The target is the phosphocarrier protein HPr from a Deltaproteobacteria bacterium.

Target sequence: MIVEETFEIVNEKGMHARAAGKVVALAKQFESEIYLIKDGNAVDAKSILEMMTLAAAKGSKVTVRAEGRDAQTAVAAIGAVIEDKFGEEA

Starting nanobody, numbered sequentially along the chain: EVQLVESGGGLVQTGDSLRLSCAASGSTFHGNTMAWFRQAPGKQRELVARVTSGGIAYYADFAKVRFTISRDTAKQTVYLQMSSLRPEDTAVYYCAVVADARLYWGQGTQVTVSS

All structures and binding effects described here are computed, and none has been measured.

## Round 1: G31R and R102E

Together, G31R in CDR1 and R102E in CDR3 leave predicted binding about the same. The binder's Arg31 reaches toward HPr's acidic tail, including Glu88 and Glu89, but only grazes it and forms no salt bridge. Position 102 stays marginal, near the target's Gln29. The starting design is retained.

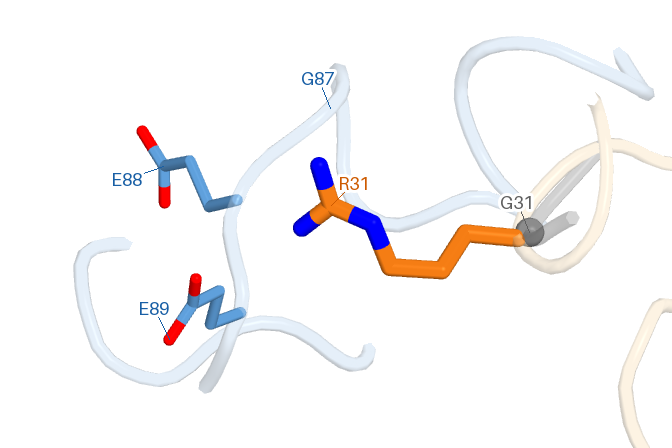
G31R is shown near HPr's Gly87, Glu88 and Glu89, with the old side chain gray, the new one orange and target residues blue. Only one of the repeated predictions is pictured each time, with dashes for its possible hydrogen bonds; the text goes by what most predictions agree on, which may be fewer bonds.

## Round 2: V98I and R102D

The CDR3 replacements V98I and R102D are predicted to be very harmful and are dropped. The binder's Val98 sits against a hydrophobic helical patch formed by HPr's Leu26, Ala77 and Val81, whereas the variant cannot be placed reliably. Isoleucine may crowd this patch, although Asp102 could also contribute.

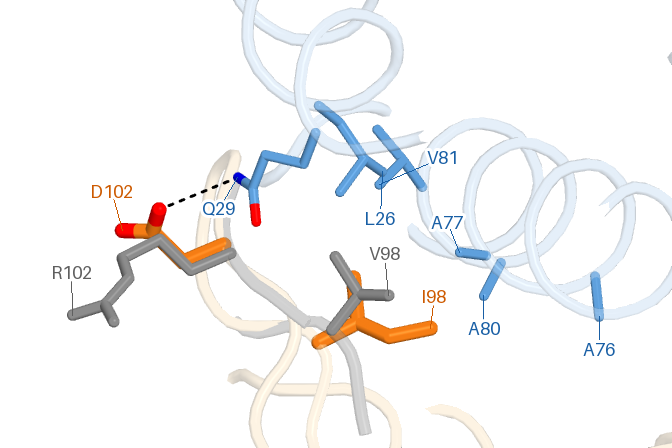
V98I and R102D are shown with target residues including Leu26, Gln29, Ala77 and Val81.

## Round 3: N32R and I56T

With N32R in CDR1 and I56T in CDR2, the modelled interaction gets stronger. The binder's Arg32 lies loosely beside HPr's Asp84 and Gly87, where a positive charge plausibly suits the acidic surroundings. Position 56 makes no lasting contact either way. Elsewhere in the binder, Thr33 gains a hydrogen bond to HPr's Glu83 and Arg50 gains packing against its Phe7, while Ala101 stops packing against its Lys22. This variant becomes the best design so far.

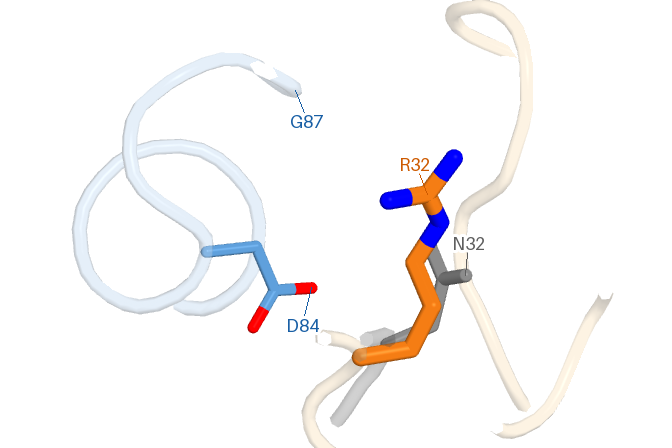
N32R is shown beside the target's Asp84 and Gly87.

## Round 4: T33G

T33G in CDR1 is expected to reduce affinity sharply and is rejected. The binder's Thr33 rests on HPr's Ala80 and hydrogen-bonds to its Glu83 and Asp84, with a further backbone bond to Asp84. Glycine removes the side chain and probably loosens the loop, and no dependable binding arrangement emerges.

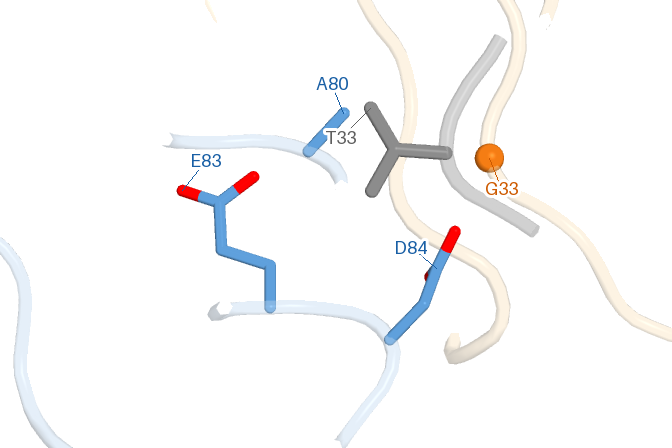
T33G is shown with HPr's Ala80, Glu83 and Asp84.

## Round 5: T33V and Y58H

Combining T33V with Y58H in CDR2 gives a design that comes out behind in the prediction. The binder's Val33 keeps the packing on HPr's Ala80 and the backbone bond to Asp84, but has no hydroxyl for side-chain hydrogen bonds. His58 gives up the tyrosine's contact with the target's Glu5, and the binder's Arg50 leaves HPr's Phe7. A new hydrogen bond from framework Gln44 to the backbone of HPr's Arg69 apparently does not compensate. Neither replacement is kept.

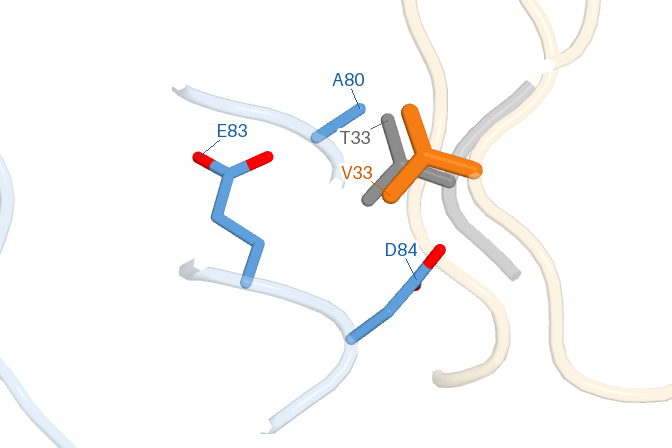
T33V is shown against the target's Ala80, Glu83 and Asp84.

## Round 6: Y58V and A101V

Y58V in CDR2 and A101V in CDR3 are jointly predicted to be helpful, and both carry forward. The binder's Val101 preserves a backbone hydrogen bond to HPr's Gln29 and adds packing against Lys22 and Ala25 on the same helix. Val58 only brushes the target's Glu5, which tyrosine lay against. The added nonpolar contact at 101 is a plausible source of the gain, but the two effects are not separated.

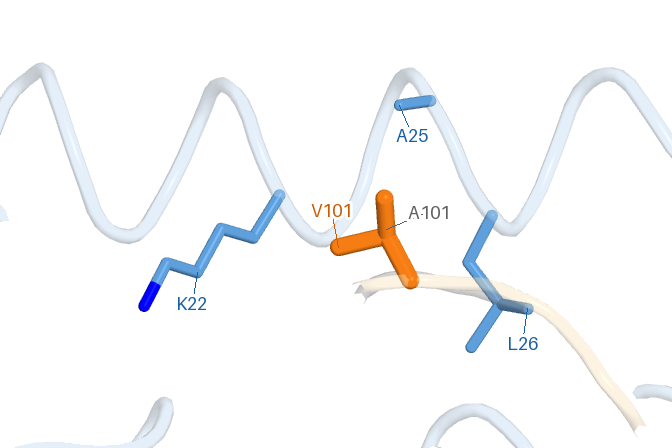
A101V is shown beside HPr's Lys22, Ala25 and Leu26.

## Round 7: T56I

Restoring the original CDR2 residue with T56I is predicted to be harmless, with no gain. Neither side chain engages HPr consistently, which suggests that N32R was the more important replacement in round 3. The binder keeps Thr56.

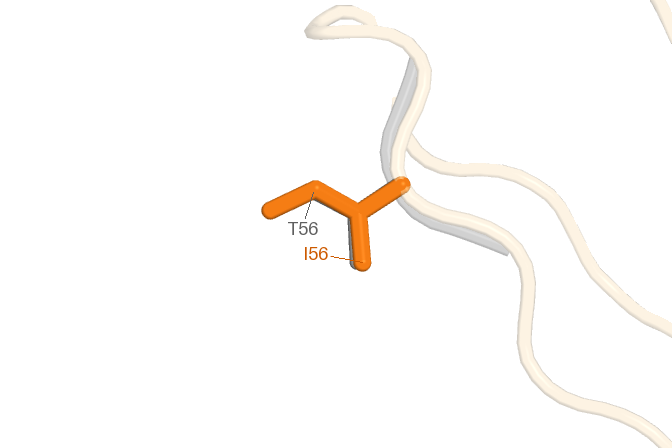
T56I is shown with no target residue close enough to draw.

## Round 8: A99V

A99V in CDR3 is expected to enhance affinity and joins the best design so far. Neither alanine nor valine holds a contact with HPr, so the contacts do not explain the result. A branched side chain might steady the loop next to the binder's Val98.

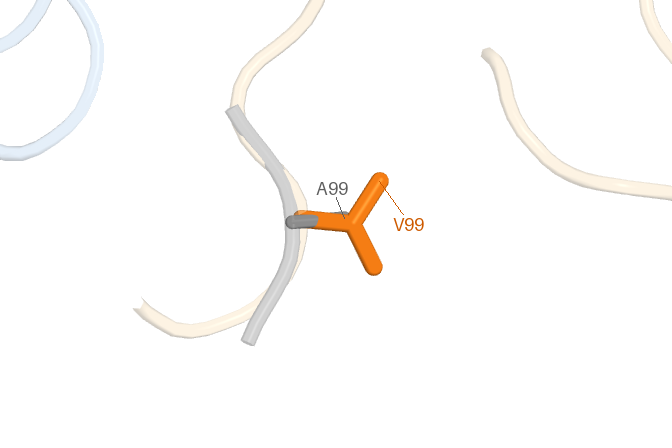
A99V is shown without target residues, as none lies near enough.

## Round 9: M34V

The variant carrying M34V in CDR1 comes out ahead in the prediction and is adopted. Position 34 has no persistent target contact before or after, but the binder's Arg32 now packs against HPr's Asp84. The effect is probably indirect, through the positioning of the loop.

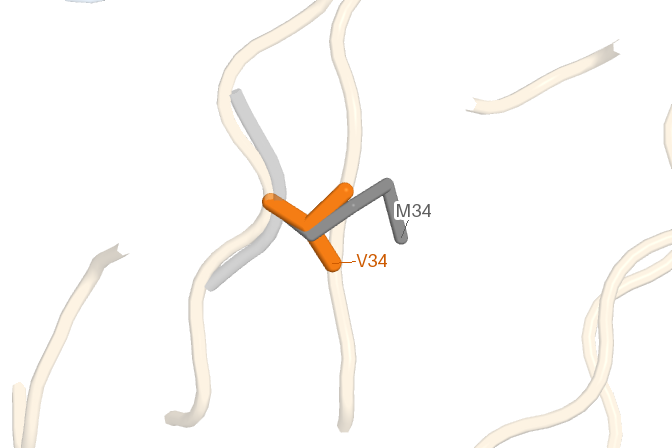
M34V is shown with no HPr residue within drawing range.

## Round 10: G31A and T33V

When G31A and T33V are combined in CDR1, the modelled interaction gets much weaker. The binder's Val33 still lies against HPr's Ala80 and Asp84, but all hydrogen bonds from this position disappear, including the backbone bond that survived in round 5. Ala31 also loses glycine's faint contact with the target's Asp84. Losing the hydroxyl probably matters, and alanine may additionally alter the loop's shape. Both replacements are discarded.

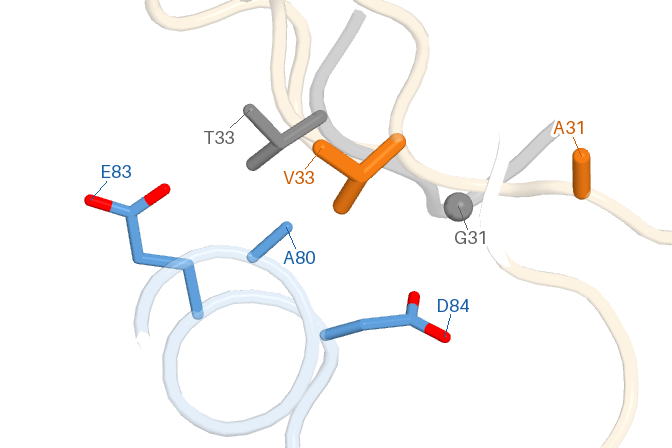
T33V and G31A are shown with the target's Ala80, Glu83 and Asp84.

## Round 11: T52H and R102S

A design with T52H in CDR2 and R102S in CDR3 is expected to be a far weaker binder and is set aside. Like threonine, the binder's His52 packs on HPr's Glu83, and it adds a hydrogen bond there. However, the binder's Thr33 loses its own bond to that glutamate, and Arg32 no longer packs against the target's Asp84. Position 102 remains peripheral, so the larger ring may be disturbing the CDR1 contacts.

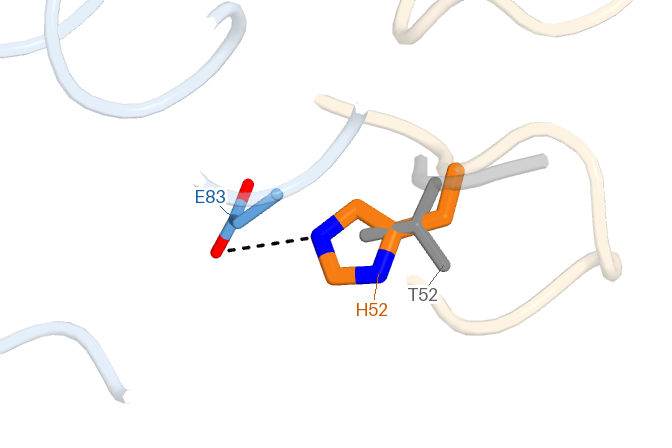
T52H is shown next to HPr's Glu83.

## Round 12: T52Y

On its own, T52Y is predicted to be harmful. The binder's Tyr52 maintains contact with HPr's Glu83, but the same two CDR1 contacts vanish as with histidine, along with the packing of framework Phe37 against the target's Ala76. The shared pattern suggests that a ring is too bulky here. Thr52 stays.

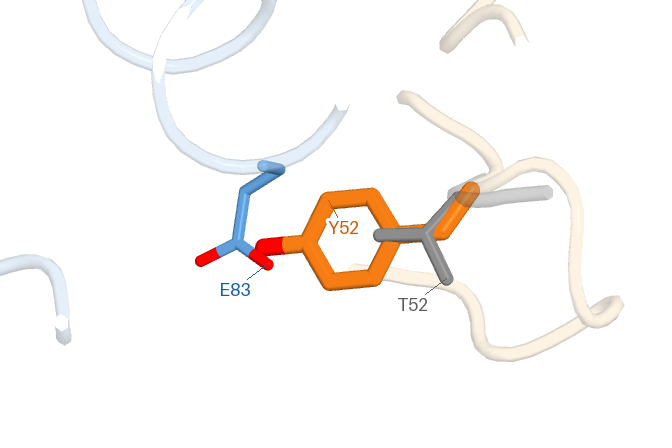
T52Y is shown beside the target's Glu83.

## Round 13: L103I

L103I in CDR3 makes little difference to predicted affinity. The binder's Leu103 packs against HPr's Phe30, while isoleucine only skims its Leu26, Thr73 and Ala77. The binder's Gln44 also loses its hydrogen bond to the backbone of HPr's Arg69. Neither lost contact seems essential, but Leu103 is retained.

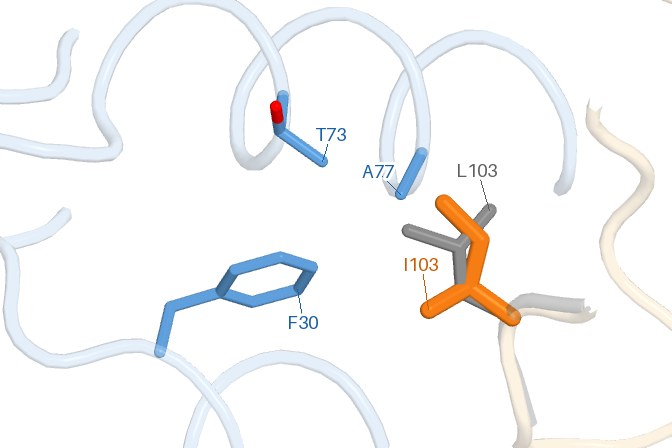
L103I is shown with HPr's Phe30, Thr73 and Ala77.

## Round 14: T33S and V98F

Pairing T33S in CDR1 with V98F in CDR3 is expected to reduce affinity greatly, and the pair is rejected. No credible complex is obtained, so the reasons are inferred from the original contacts. Serine keeps a hydroxyl but lacks the methyl group that may fit against HPr's Ala80. Phenylalanine may be too large for the target's Leu26, Ala77 and Val81 patch. Either could be responsible.

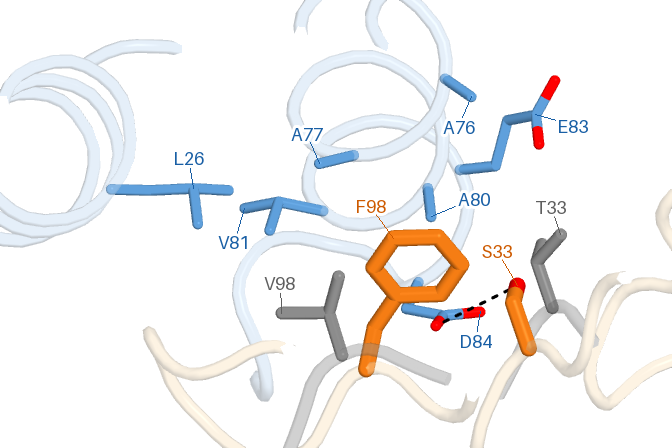
V98F and T33S are shown with target residues including Leu26, Ala77, Ala80, Val81, Glu83 and Asp84.

## Round 15: V101I and R102F

The CDR3 pair V101I and R102F is predicted to be harmless but offers no advantage, and is not kept. The binder's Ile101 reproduces valine's packing on HPr's Lys22 and Ala25 and its backbone bond to Gln29. Phe102, like arginine, hardly reaches the target's Gln29, consistent with a position at the interface edge.

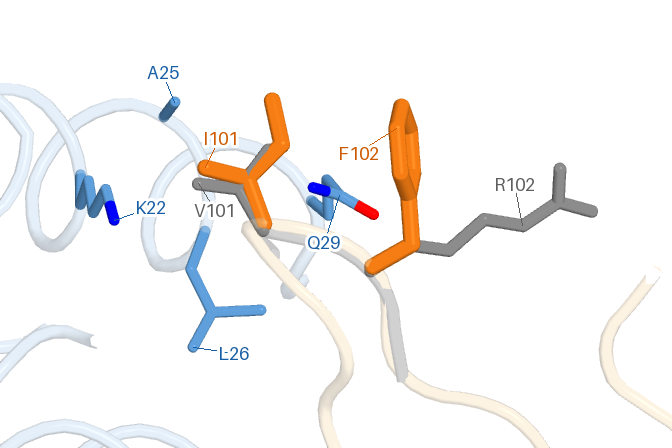
V101I and R102F are shown with HPr's Lys22, Ala25, Leu26 and Gln29.

## Round 16: T28I

With T28I in CDR1, the modelled interaction is essentially unchanged. Neither residue forms a stable contact with HPr, so the extra hydrophobic surface has no evident partner. The binder keeps Thr28.

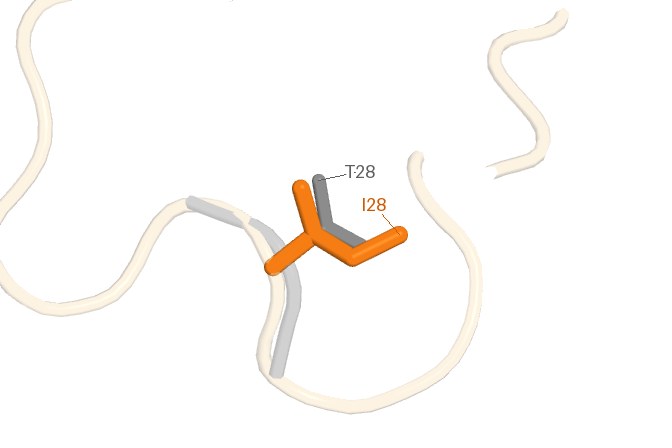
T28I is shown with no target residue near enough to appear.

## Round 17: R32K and R50M

R32K in CDR1 together with R50M in CDR2 comes out far behind in the prediction. The binder's Arg50 forms salt bridges with HPr's Glu5, on a strand, and Glu83, on a helix, and also packs against Phe7. Uncharged methionine loses all of these and contacts the target's Ala76 instead. In the binder's CDR1, Lys32 only grazes HPr's Asp84, and Thr33 loses its bond to Glu83. The missing salt bridges are the likeliest cause, though neither replacement is tested alone. Both arginines remain.

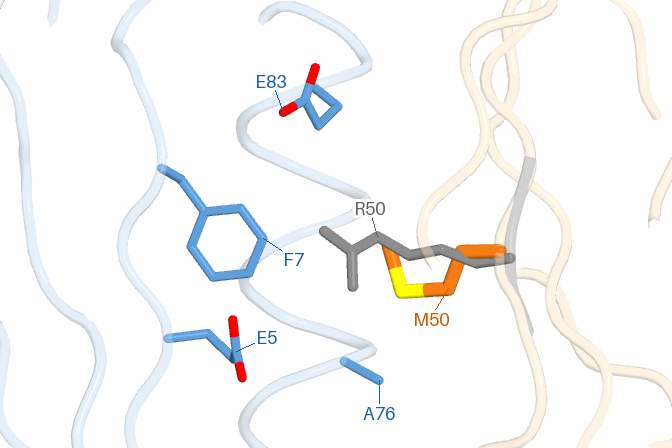
R50M is shown with the target's Glu5, Phe7, Ala76 and Glu83.

## Round 18: V98T and D100E

The CDR3 replacements V98T and D100E yield what is expected to be a weaker binder, and are not adopted. The binder's Thr98 still contacts HPr's Leu26 and Val81 but loses Ala77, which the binder's Leu103 picks up. Position 100 remains in light contact with the target's Lys22 and Val81. Threonine resembles valine in shape, so placing a hydroxyl against a nonpolar patch is a plausible cost.

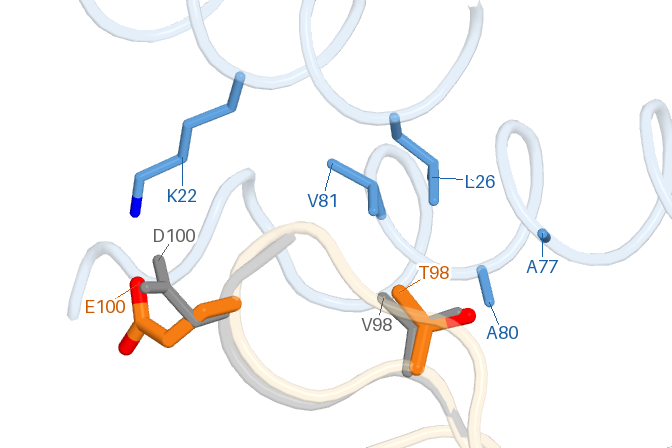
V98T and D100E are shown with HPr's Lys22, Leu26, Ala77, Ala80 and Val81.

## Final design and preferences of the target

The best design overall comes from round 9 and carries N32R, M34V, I56T, Y58V, A99V and A101V. It is expected to be a much stronger binder than the starting nanobody, and its interface is modelled with confidence.

Final sequence: EVQLVESGGGLVQTGDSLRLSCAASGSTFHGRTVAWFRQAPGKQRELVARVTSGGTAVYADFAKVRFTISRDTAKQTVYLQMSSLRPEDTAVYYCAVVVDVRLYWGQGTQVTVSS

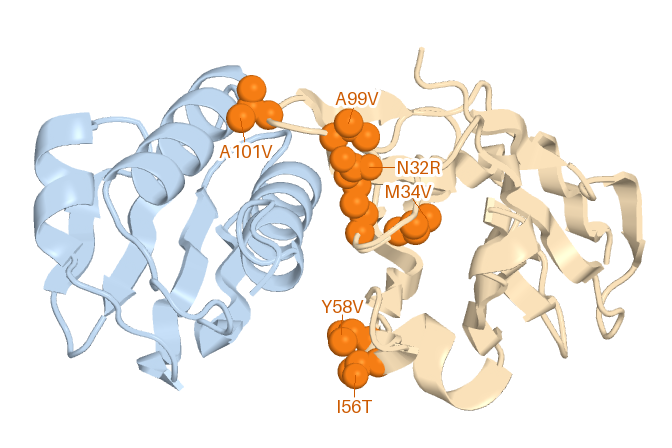
The whole final complex is shown with HPr pale blue, the binder pale orange and side chains that differ from the start as orange spheres.

At HPr's acidic Glu5, Glu83 and Asp84, the predictions favor positive charge and hydrogen bonding, supplied by the binder's Arg50, Arg32 and Thr33, with a compact Thr52 alongside. At the target's Leu26, Ala77 and Val81, they favor the modest nonpolar side chain of the binder's Val98. Valine or isoleucine at binder position 101 suits HPr's Lys22 and Ala25, and valines at 34 and 99 appear to help indirectly. Framework Phe37, Gln44, Leu47 and Trp105 complete the interface along the target's Arg69 to Ala76, but are not varied.

The predictions argue against replacing the binder's Thr33, removing the charge at 50, putting a ring at 52, or making 98 larger or polar, although several of these lessons rest on paired replacements. Binder positions 28, 56, 102 and 103 appear more tolerant.